# Nanobody design against a DUF6221 family protein

The target is a DUF6221 family protein from Actinomycetes.

Target sequence: MDELITFLRERLDEDERVASTAGDGGDCGTWTTTGETVDFDQYEISGFHPSTGAHVARHDPARTLREVEAKKRILDELEGFIAEAEDLPQDERNADKAEGFGILRLMALPYSDHPAYQEEWRP

Starting nanobody, numbered sequentially along its chain: EVQLVESGGGLVQTGDSLRLSCAASGSTSHIAVMAWFRQAPGKQRELVARVGSYGNTRYADFAKVRFTISRDTAKQTVYLQMSSLRPEDTAVYYCAVAKLAKLYWGQGTQVTVSS

Predicted structure:
């Protein structure tokens, strides 16, 4: 389970790095779409199917950074929750640990195609 | 292994302030949460405050107004600023950290508040 937490931290750090470098040196890119065109802040590209352009614009670096921050805060809370379970009676201790690790496994699902992902983590 | 050393406890009077410090050493990478707990004689240990790696804080109800937790990530040190101290704040104060979902404890520092 230490490996699962380490894996999640590494994936979130990587997502943050990619998103923060996608724009111009730390300004998070906000992307928009009109028709077949996506505006990537510094340039625009046309020829998208409109549904593809919409998907691309919806998942811009600014959104990724907000998602990563929220997920890192959730991870802090889960690690604290699991760690503090040691002060509980044995029955409650095991149940709270299982719930916490279950949520960590769900958080790892988006990364299940990563080479370091371990199949025993799958919920 | 994480090792924790508390300091700053002592004997003070009602209305005084104290600042507790706790430095983490050893394997200190990826400490998710740093926290303060306290245990008064004959009572169960209780959370005072905690702070996550992004500065997100949580306080027990009795601490929300009078106590402030802060964290220096570069020094891996957590602080508890206690103000307007009362005799009921008398307790052993314990530093704790959560790393890889395990809790590590300091030895505790005594805070005694006299009338």
């Amino acid at each position: 389970m230490d490996e699962l937490i380490t894996f999640l931290r590494e994936r979130l750090d990587e997502d943050e790095r990619v998103a923060s470098t996608a724009g111009d040196g730390g300004d998070c890119g906000t992307w928009t779409t009109t028709g077949e065109t996506v505006d990537f802040d510094q340039y625009e590209i046309s020829g998208f199917h409109p549904s593809t352009g919409a998907h691309v614009a919806r998942h811009d670096p600014a959104r990724t950074l907000r998602e990563v921050e929220a997920k890192k805060r959730i991870l802090d809370e889960l690690e604290g929750f699991i760690a503090e379970a040691e002060d509980l009676p044995q029955d409650e201790r095991n149940a709270d640990k299982a719930e916490g690790f279950g949520i960590l496994r769900l958080m790892a699902l988006p990364y299940s195609d990563h080479p370091a992902y371990q199949e025993e983590w799958r919920p | 292994e994480v090792q924790l050393v508390e300091s700053g406890g002592g004997l003070v009077q009602t209305g005084d302030s104290l600042r507790l410090s706790c430095a983490a050493s050893g394997s200190t990478s990826h400490i998710a949460v740093m926290a303060w707990f306290r245990q008064a004689p004959g009572k169960q240990r209780e959370l005072v405050a905690r702070v996550g790696s992004y500065g997100n804080t949580r306080y027990a109800d009795f601490a929300k107004v009078r106590f402030t937790i802060s964290r220096d990530t570069a020094k891996q040190t957590v602080y508890l600023q206690m103000s307007s101290l009362r005799p009921e704040d008398t307790a052993v104060y314990y530093c704790a950290v959560a790393k890889l979902a395990k809790l590590y404890w300091g030895q505790g520092t005594q805070v005694t508040v006299s009338s």

All structures and outcomes here are computed by a structural model, so the effects are likely but have not been measured.

## The CDR loops and the target's helices

In round 1, the CDR3 mutation K102R is predicted to improve binding. The lysine only grazes target D2 and A83, whereas the arginine forms a salt bridge with D2, probably helped by its longer reach and broad guanidinium group. Binder H30 also comes to rest against target R9. This design becomes the reference for the next comparison.

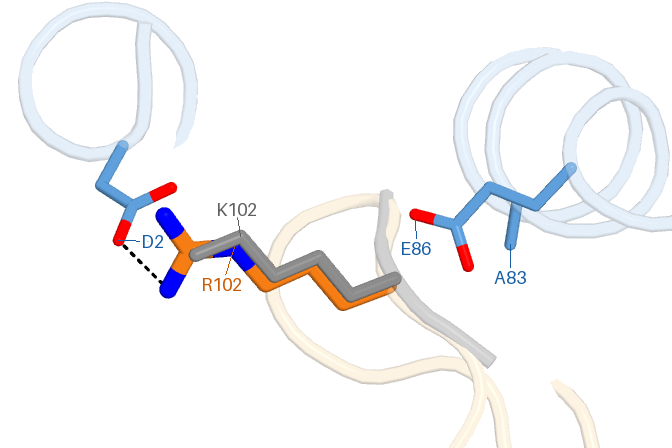
K102R near target D2, A83 and E86, with the old side chain in gray, the new one in orange and target residues in blue. These views use one predicted model apiece and draw its polar contacts as dashes; only those that persist from model to model count as bonds in the text.

Round 2 brings Y54R in CDR2, and predicted binding is essentially unchanged. The tyrosine lies against target K72 and R73. Arginine keeps those contacts and adds salt bridges to target E16 and E69, but puts its positive charge near K72, which may cancel the gain. Binder V33 meets target D76, while binder H30 leaves target R9. The reference keeps Y54.

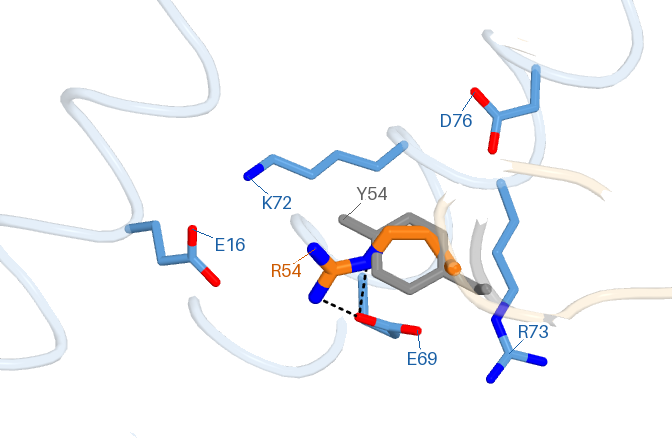
Y54R among target E16, E69, K72, R73 and D76.

K99N/A101R/R102D, all in CDR3, is predicted in round 3 to impair binding severely. The model cannot place this variant reliably. In the reference, K99 hardly contacts the target, A101 sits against target I82 with a backbone hydrogen bond to E79, and R102 pairs with target D2. An aspartate facing D2 could repel it, and an arginine could crowd the alanine's site, but the effects cannot be separated. None is kept.

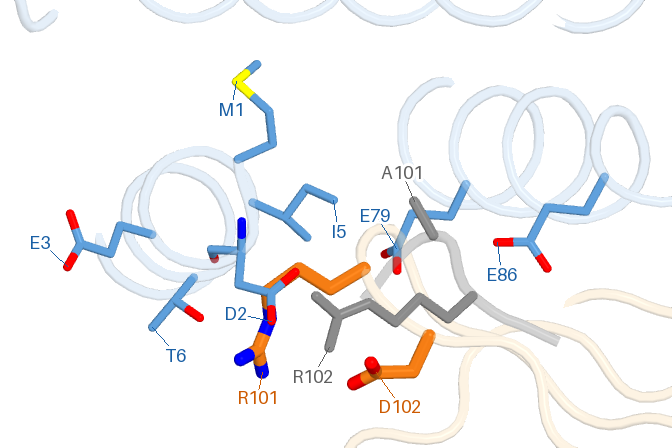
A101R and R102D, laid onto the earlier design's pose, near target D2, E79 and E86.

Round 4 tests A32K in CDR1, which is predicted to impair binding. The alanine fits against target D76 and E79. Lysine makes no salt bridge with either and lies along target R9 instead, while binder H30 loses its contact there. The site seems too tight for a long side chain, however suitable its charge looks. A32 stays.

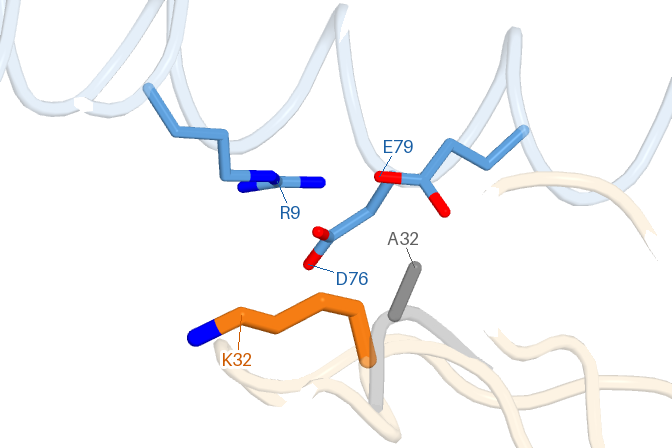
A32K beside target R9, D76 and E79.

With L100M in CDR3, round 5 is predicted to improve binding. Both residues lie against target D2 and I5 and make a backbone hydrogen bond to E79, so these contacts do not explain the gain. Elsewhere, binder L103 adds a backbone hydrogen bond to target E86, and binder Y54 leaves target K72. M100 joins R102 in the reference.

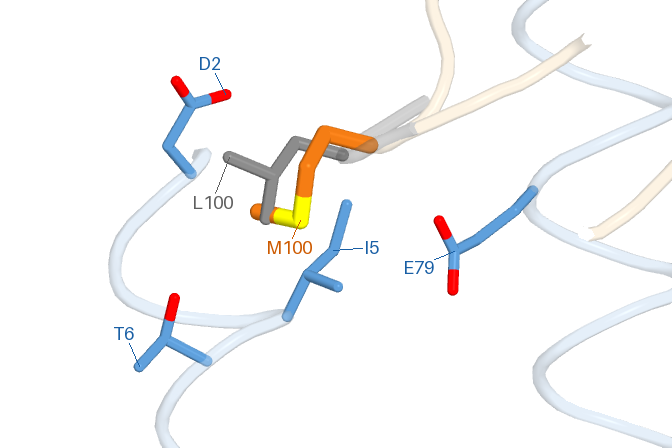
L100M beside target D2, I5, T6 and E79.

## Around target R9, R73 and D76

Round 6 combines H30Y/Y54R/L103R, one mutation in each CDR, and is predicted to improve binding. Y30 keeps the histidine's contact with target R9 and adds a hydrogen bond to D13. R54 again bridges target E16 and E69, where the tyrosine touched only R73. R103 gives up the leucine's contacts with target A83 and E86, stays against E84 and forms a salt bridge with D87, which binder framework residue R45 releases.

Arginine suits these acidic patches, although Y54R alone made no difference earlier and this round cannot divide the credit. All three mutations enter the reference.

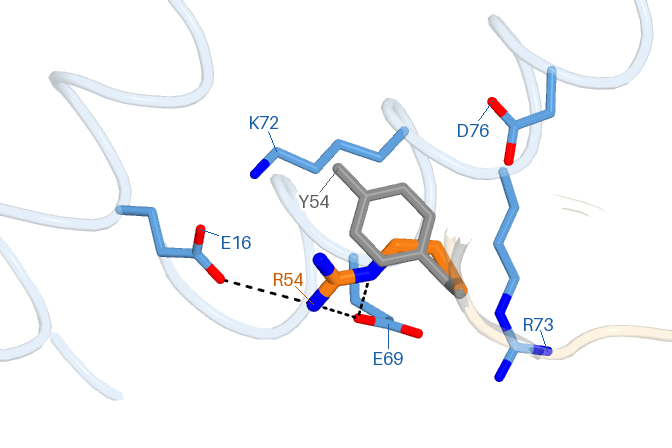
Y54R near target E16, E69, K72, R73 and D76, with the old binder laid onto the new pose.

The CDR2 mutation S53T, in round 7, is predicted to impair binding. Threonine preserves the serine's backbone and side-chain hydrogen bonds to target D76 and presses against that residue too. However, binder A32 loses contact with D76, and binder Y30 loses its hydrogen bond to target D13. The extra methyl group may nudge CDR1 out of place. S53 is retained.

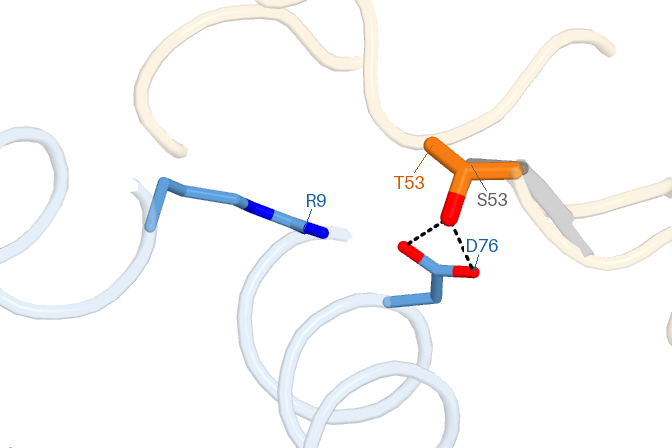
S53T beside target R9 and D76.

Round 8 makes the reversion Y30H, and the model predicts that it impairs binding. Tyrosine lies against target R9 and hydrogen-bonds to D13, while the shorter histidine holds no lasting contact. A new salt bridge from binder R103 to target E84 does not compensate. This isolates a contribution from Y30, which remains in the reference.

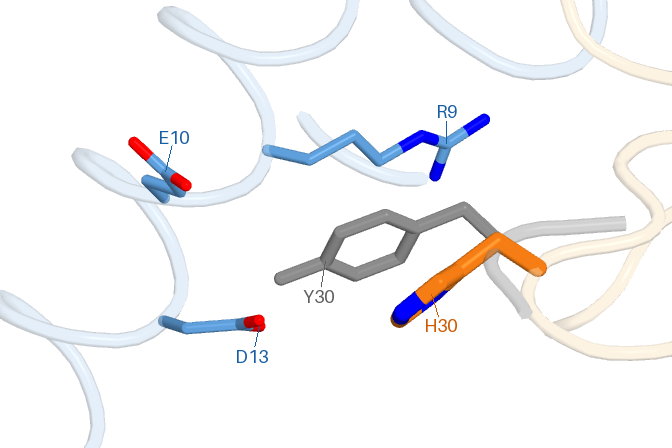
Y30H near target R9, E10 and D13.

For Y30H/R54Y/N56R in round 9, the prediction is strongly impaired binding. H30 touches target R9 but lacks the bond to D13, and Y54 keeps only target R73, losing the bridges to E16 and E69. In CDR2, R56 trades the asparagine's contact with R73 for a salt bridge to target E77. Binder R50 loses its own bridge to E77, so the arginines may compete, and binder V33 and S53 lose contacts with target D76. The drop exceeds that of Y30H alone, suggesting a further cost in CDR2. The reference is unchanged.

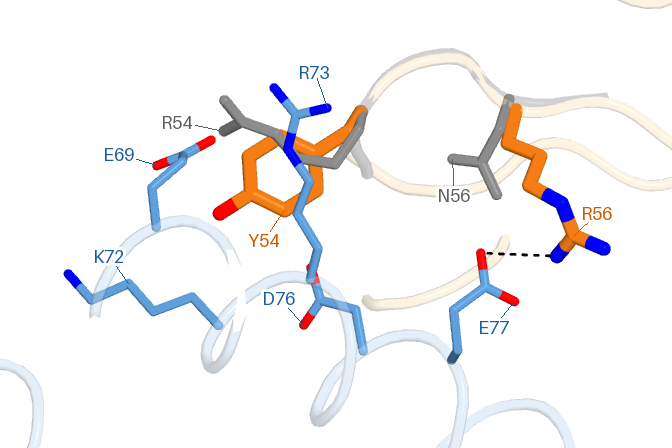
R54Y and N56R near target E69, K72, R73, D76 and E77, with the old binder laid onto the new pose.

In round 10, A32M is predicted to impair binding sharply. The alanine's fit against target D76 and E79 gives way to an uncertain complex with no dependable contacts to read. Since both charged lysine and neutral methionine fare worse here, size is the likelier problem. Alanine stays.

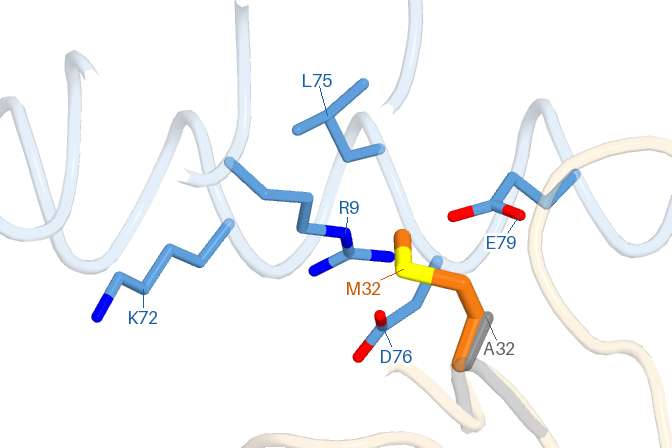
A32M, laid onto the earlier design's pose, near target R9, K72, L75, D76 and E79.

## CDR3 at target E79 and the N-terminus

Round 11 pairs A98V/M100L and is predicted to improve binding. A98 only brushes target E79, G80 and A83, whereas valine settles against them, apparently filling the space over the small glycine and alanine. L100 makes the same contacts as methionine with target D2, I5 and E79. Binder Y30 and A101 also fit more closely against target D13 and E79, respectively. Because methionine was favored earlier, valine is the more plausible source of the gain, though it is never tested alone. The reference takes both mutations.

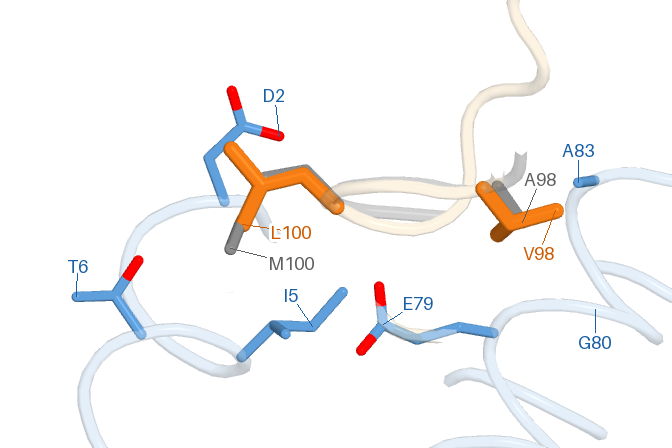
A98V and M100L with target D2, I5, T6, E79, G80 and A83.

A101N, in round 12, is predicted to impair binding. The alanine nestles against target M1, E79 and I82. Asparagine keeps the backbone bond to E79 but shifts toward target D2, I5 and F101, hydrogen-bonding to D2. Putting a polar amide into largely nonpolar surroundings may cost more than that bond returns. Contacts also shift in the other loops, with binder V33 leaving target D76. A101 is kept.

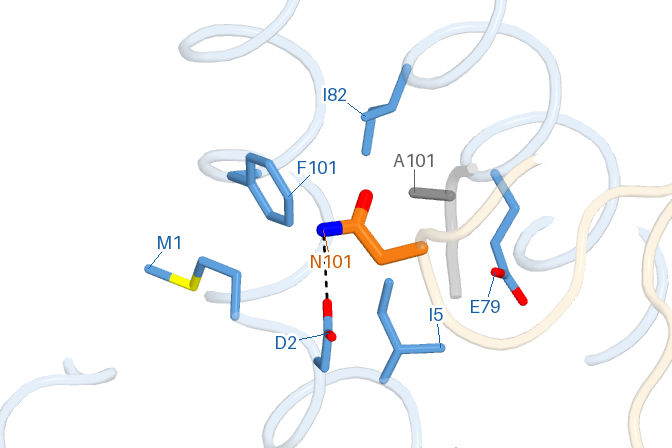
Binder A101N among target M1, D2, I5, E79, I82 and F101.

Round 13 introduces L100E, with no appreciable change in predicted binding. Glutamate exchanges the leucine's contacts with target D2 and I5 for a hydrogen bond to target T6, and binder V98 slips off target G80. The backbone bond to E79 persists, as with methionine, which may explain why such different side chains are tolerated. The reference keeps leucine.

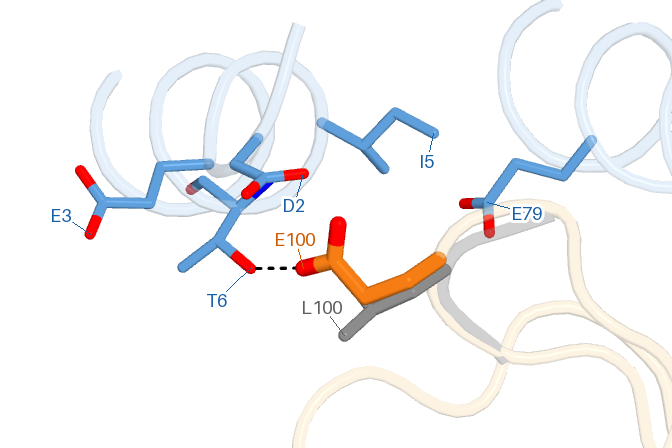
L100E near target D2, E3, I5, T6 and E79.

Binding is predicted to be greatly impaired by N56L/K99R/L100I in round 14. No trustworthy arrangement of the complex emerges. In the reference, N56 rests against target R73, K99 skims E79, and L100 contacts D2, I5 and E79. Isoleucine's branch near the backbone could disturb CDR3, but either of the other mutations could be responsible. All are discarded.

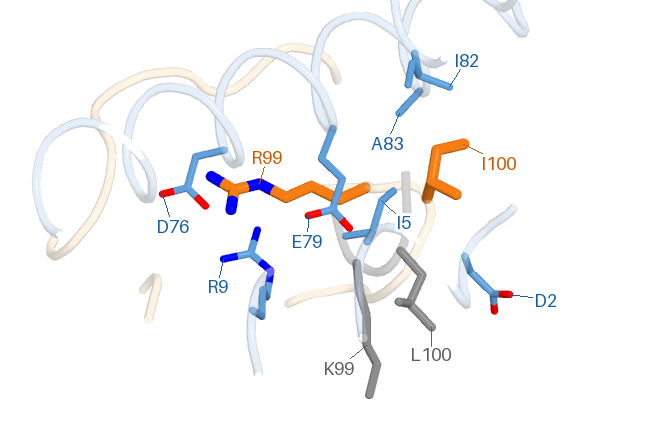
L100I and K99R near target D2, I5, R9, D76, E79, I82 and A83.

## CDR2 and CDR3 at the acidic surface

Round 15, R50K/S53N/R102F, is predicted to impair binding markedly. In CDR2, K50 gains a salt bridge to target E84, where R50 by now only grazes D76 and E77. N53 keeps the backbone bond to target D76 but loses the serine's side-chain bond. F102 cannot pair with target D2 and merely brushes A83. These polar losses plausibly outweigh the new bridge, though no mutation is isolated. The reference stands.

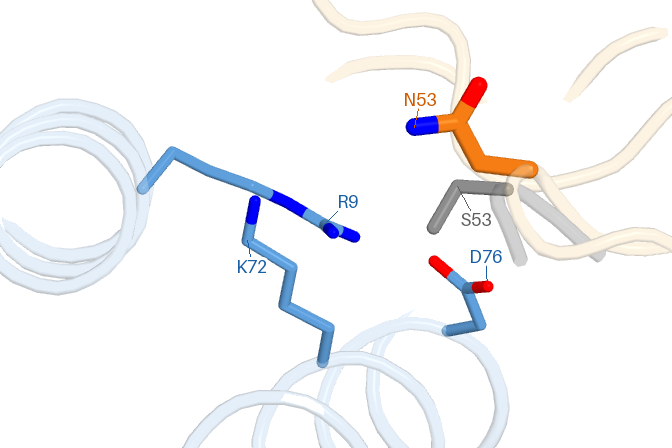
S53N beside target R9, K72 and D76.

In round 16, S53N/R103E is predicted to impair binding heavily, and the model finds no convincing placement. Serine had hydrogen-bonded to target D76, and R103 had bridged target D87, which glutamate would be expected to repel. S53N appears in the previous round too, but never alone, so its share is unknown. Neither mutation is carried forward.

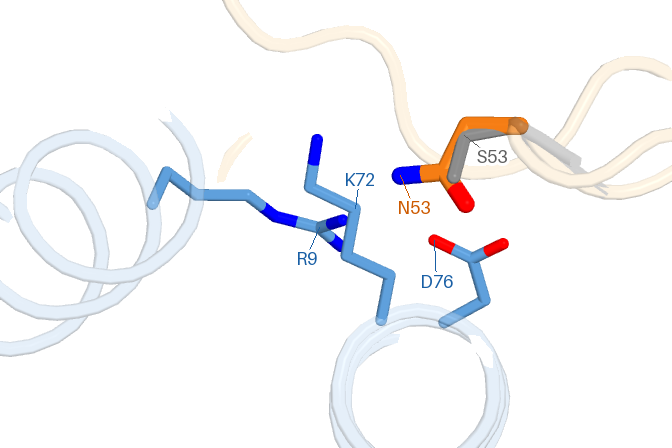
S53N, laid onto the earlier design's pose, near target R9, K72 and D76.

## The resulting interface

The best design is the round 11 reference, carrying H30Y/Y54R/A98V/K102R/L103R. It is predicted to bind far better than the starting nanobody, and its interface is modelled with confidence.

Final sequence: EVQLVESGGGLVQTGDSLRLSCAASGSTSYIAVMAWFRQAPGKQRELVARVGSRGNTRYADFAKVRFTISRDTAKQTVYLQMSSLRPEDTAVYYCAVVKLARRYWGQGTQVTVSS

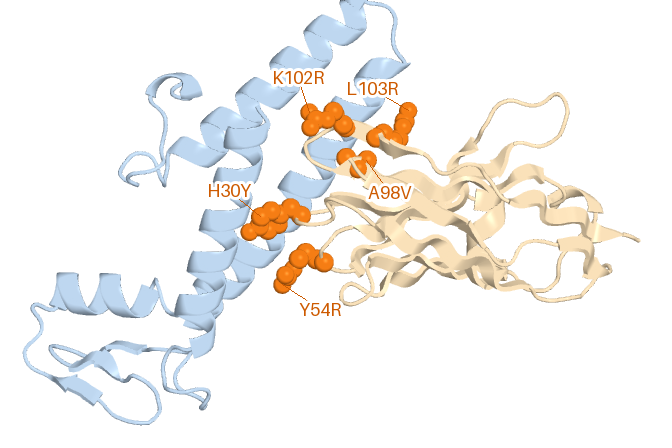
The final complex, with the target in pale blue, the binder in pale orange and side chains that differ from the start as orange spheres.

The predictions favor a close fit over target D76 and E79, with arginines reaching the surrounding acidic residues. Binder R102 pairs with target D2, R103 with D87, R58 with E77, and R54 with E16 and E69. Of the arginines introduced, only R102 shows a benefit on its own. Binder position 30 favors tyrosine, which lies along target R9 and E10 and hydrogen-bonds to D13.

At the center, the model prefers small binder residues: alanine at 32, serine at 53 to hydrogen-bond with target D76, and alanine at 101 beside target I82. Valine appears to suit position 98, over target G80 and A83. The backbone at binder 100 and 101 holds target E79, and position 100 accepts leucine, methionine or glutamate.

The predictions argue against larger side chains at binder 32, 53 and 101. Less certainly, since the evidence comes from combined mutations, they also discourage acidic residues at 102 or 103 and another arginine at 56 crowding target E77.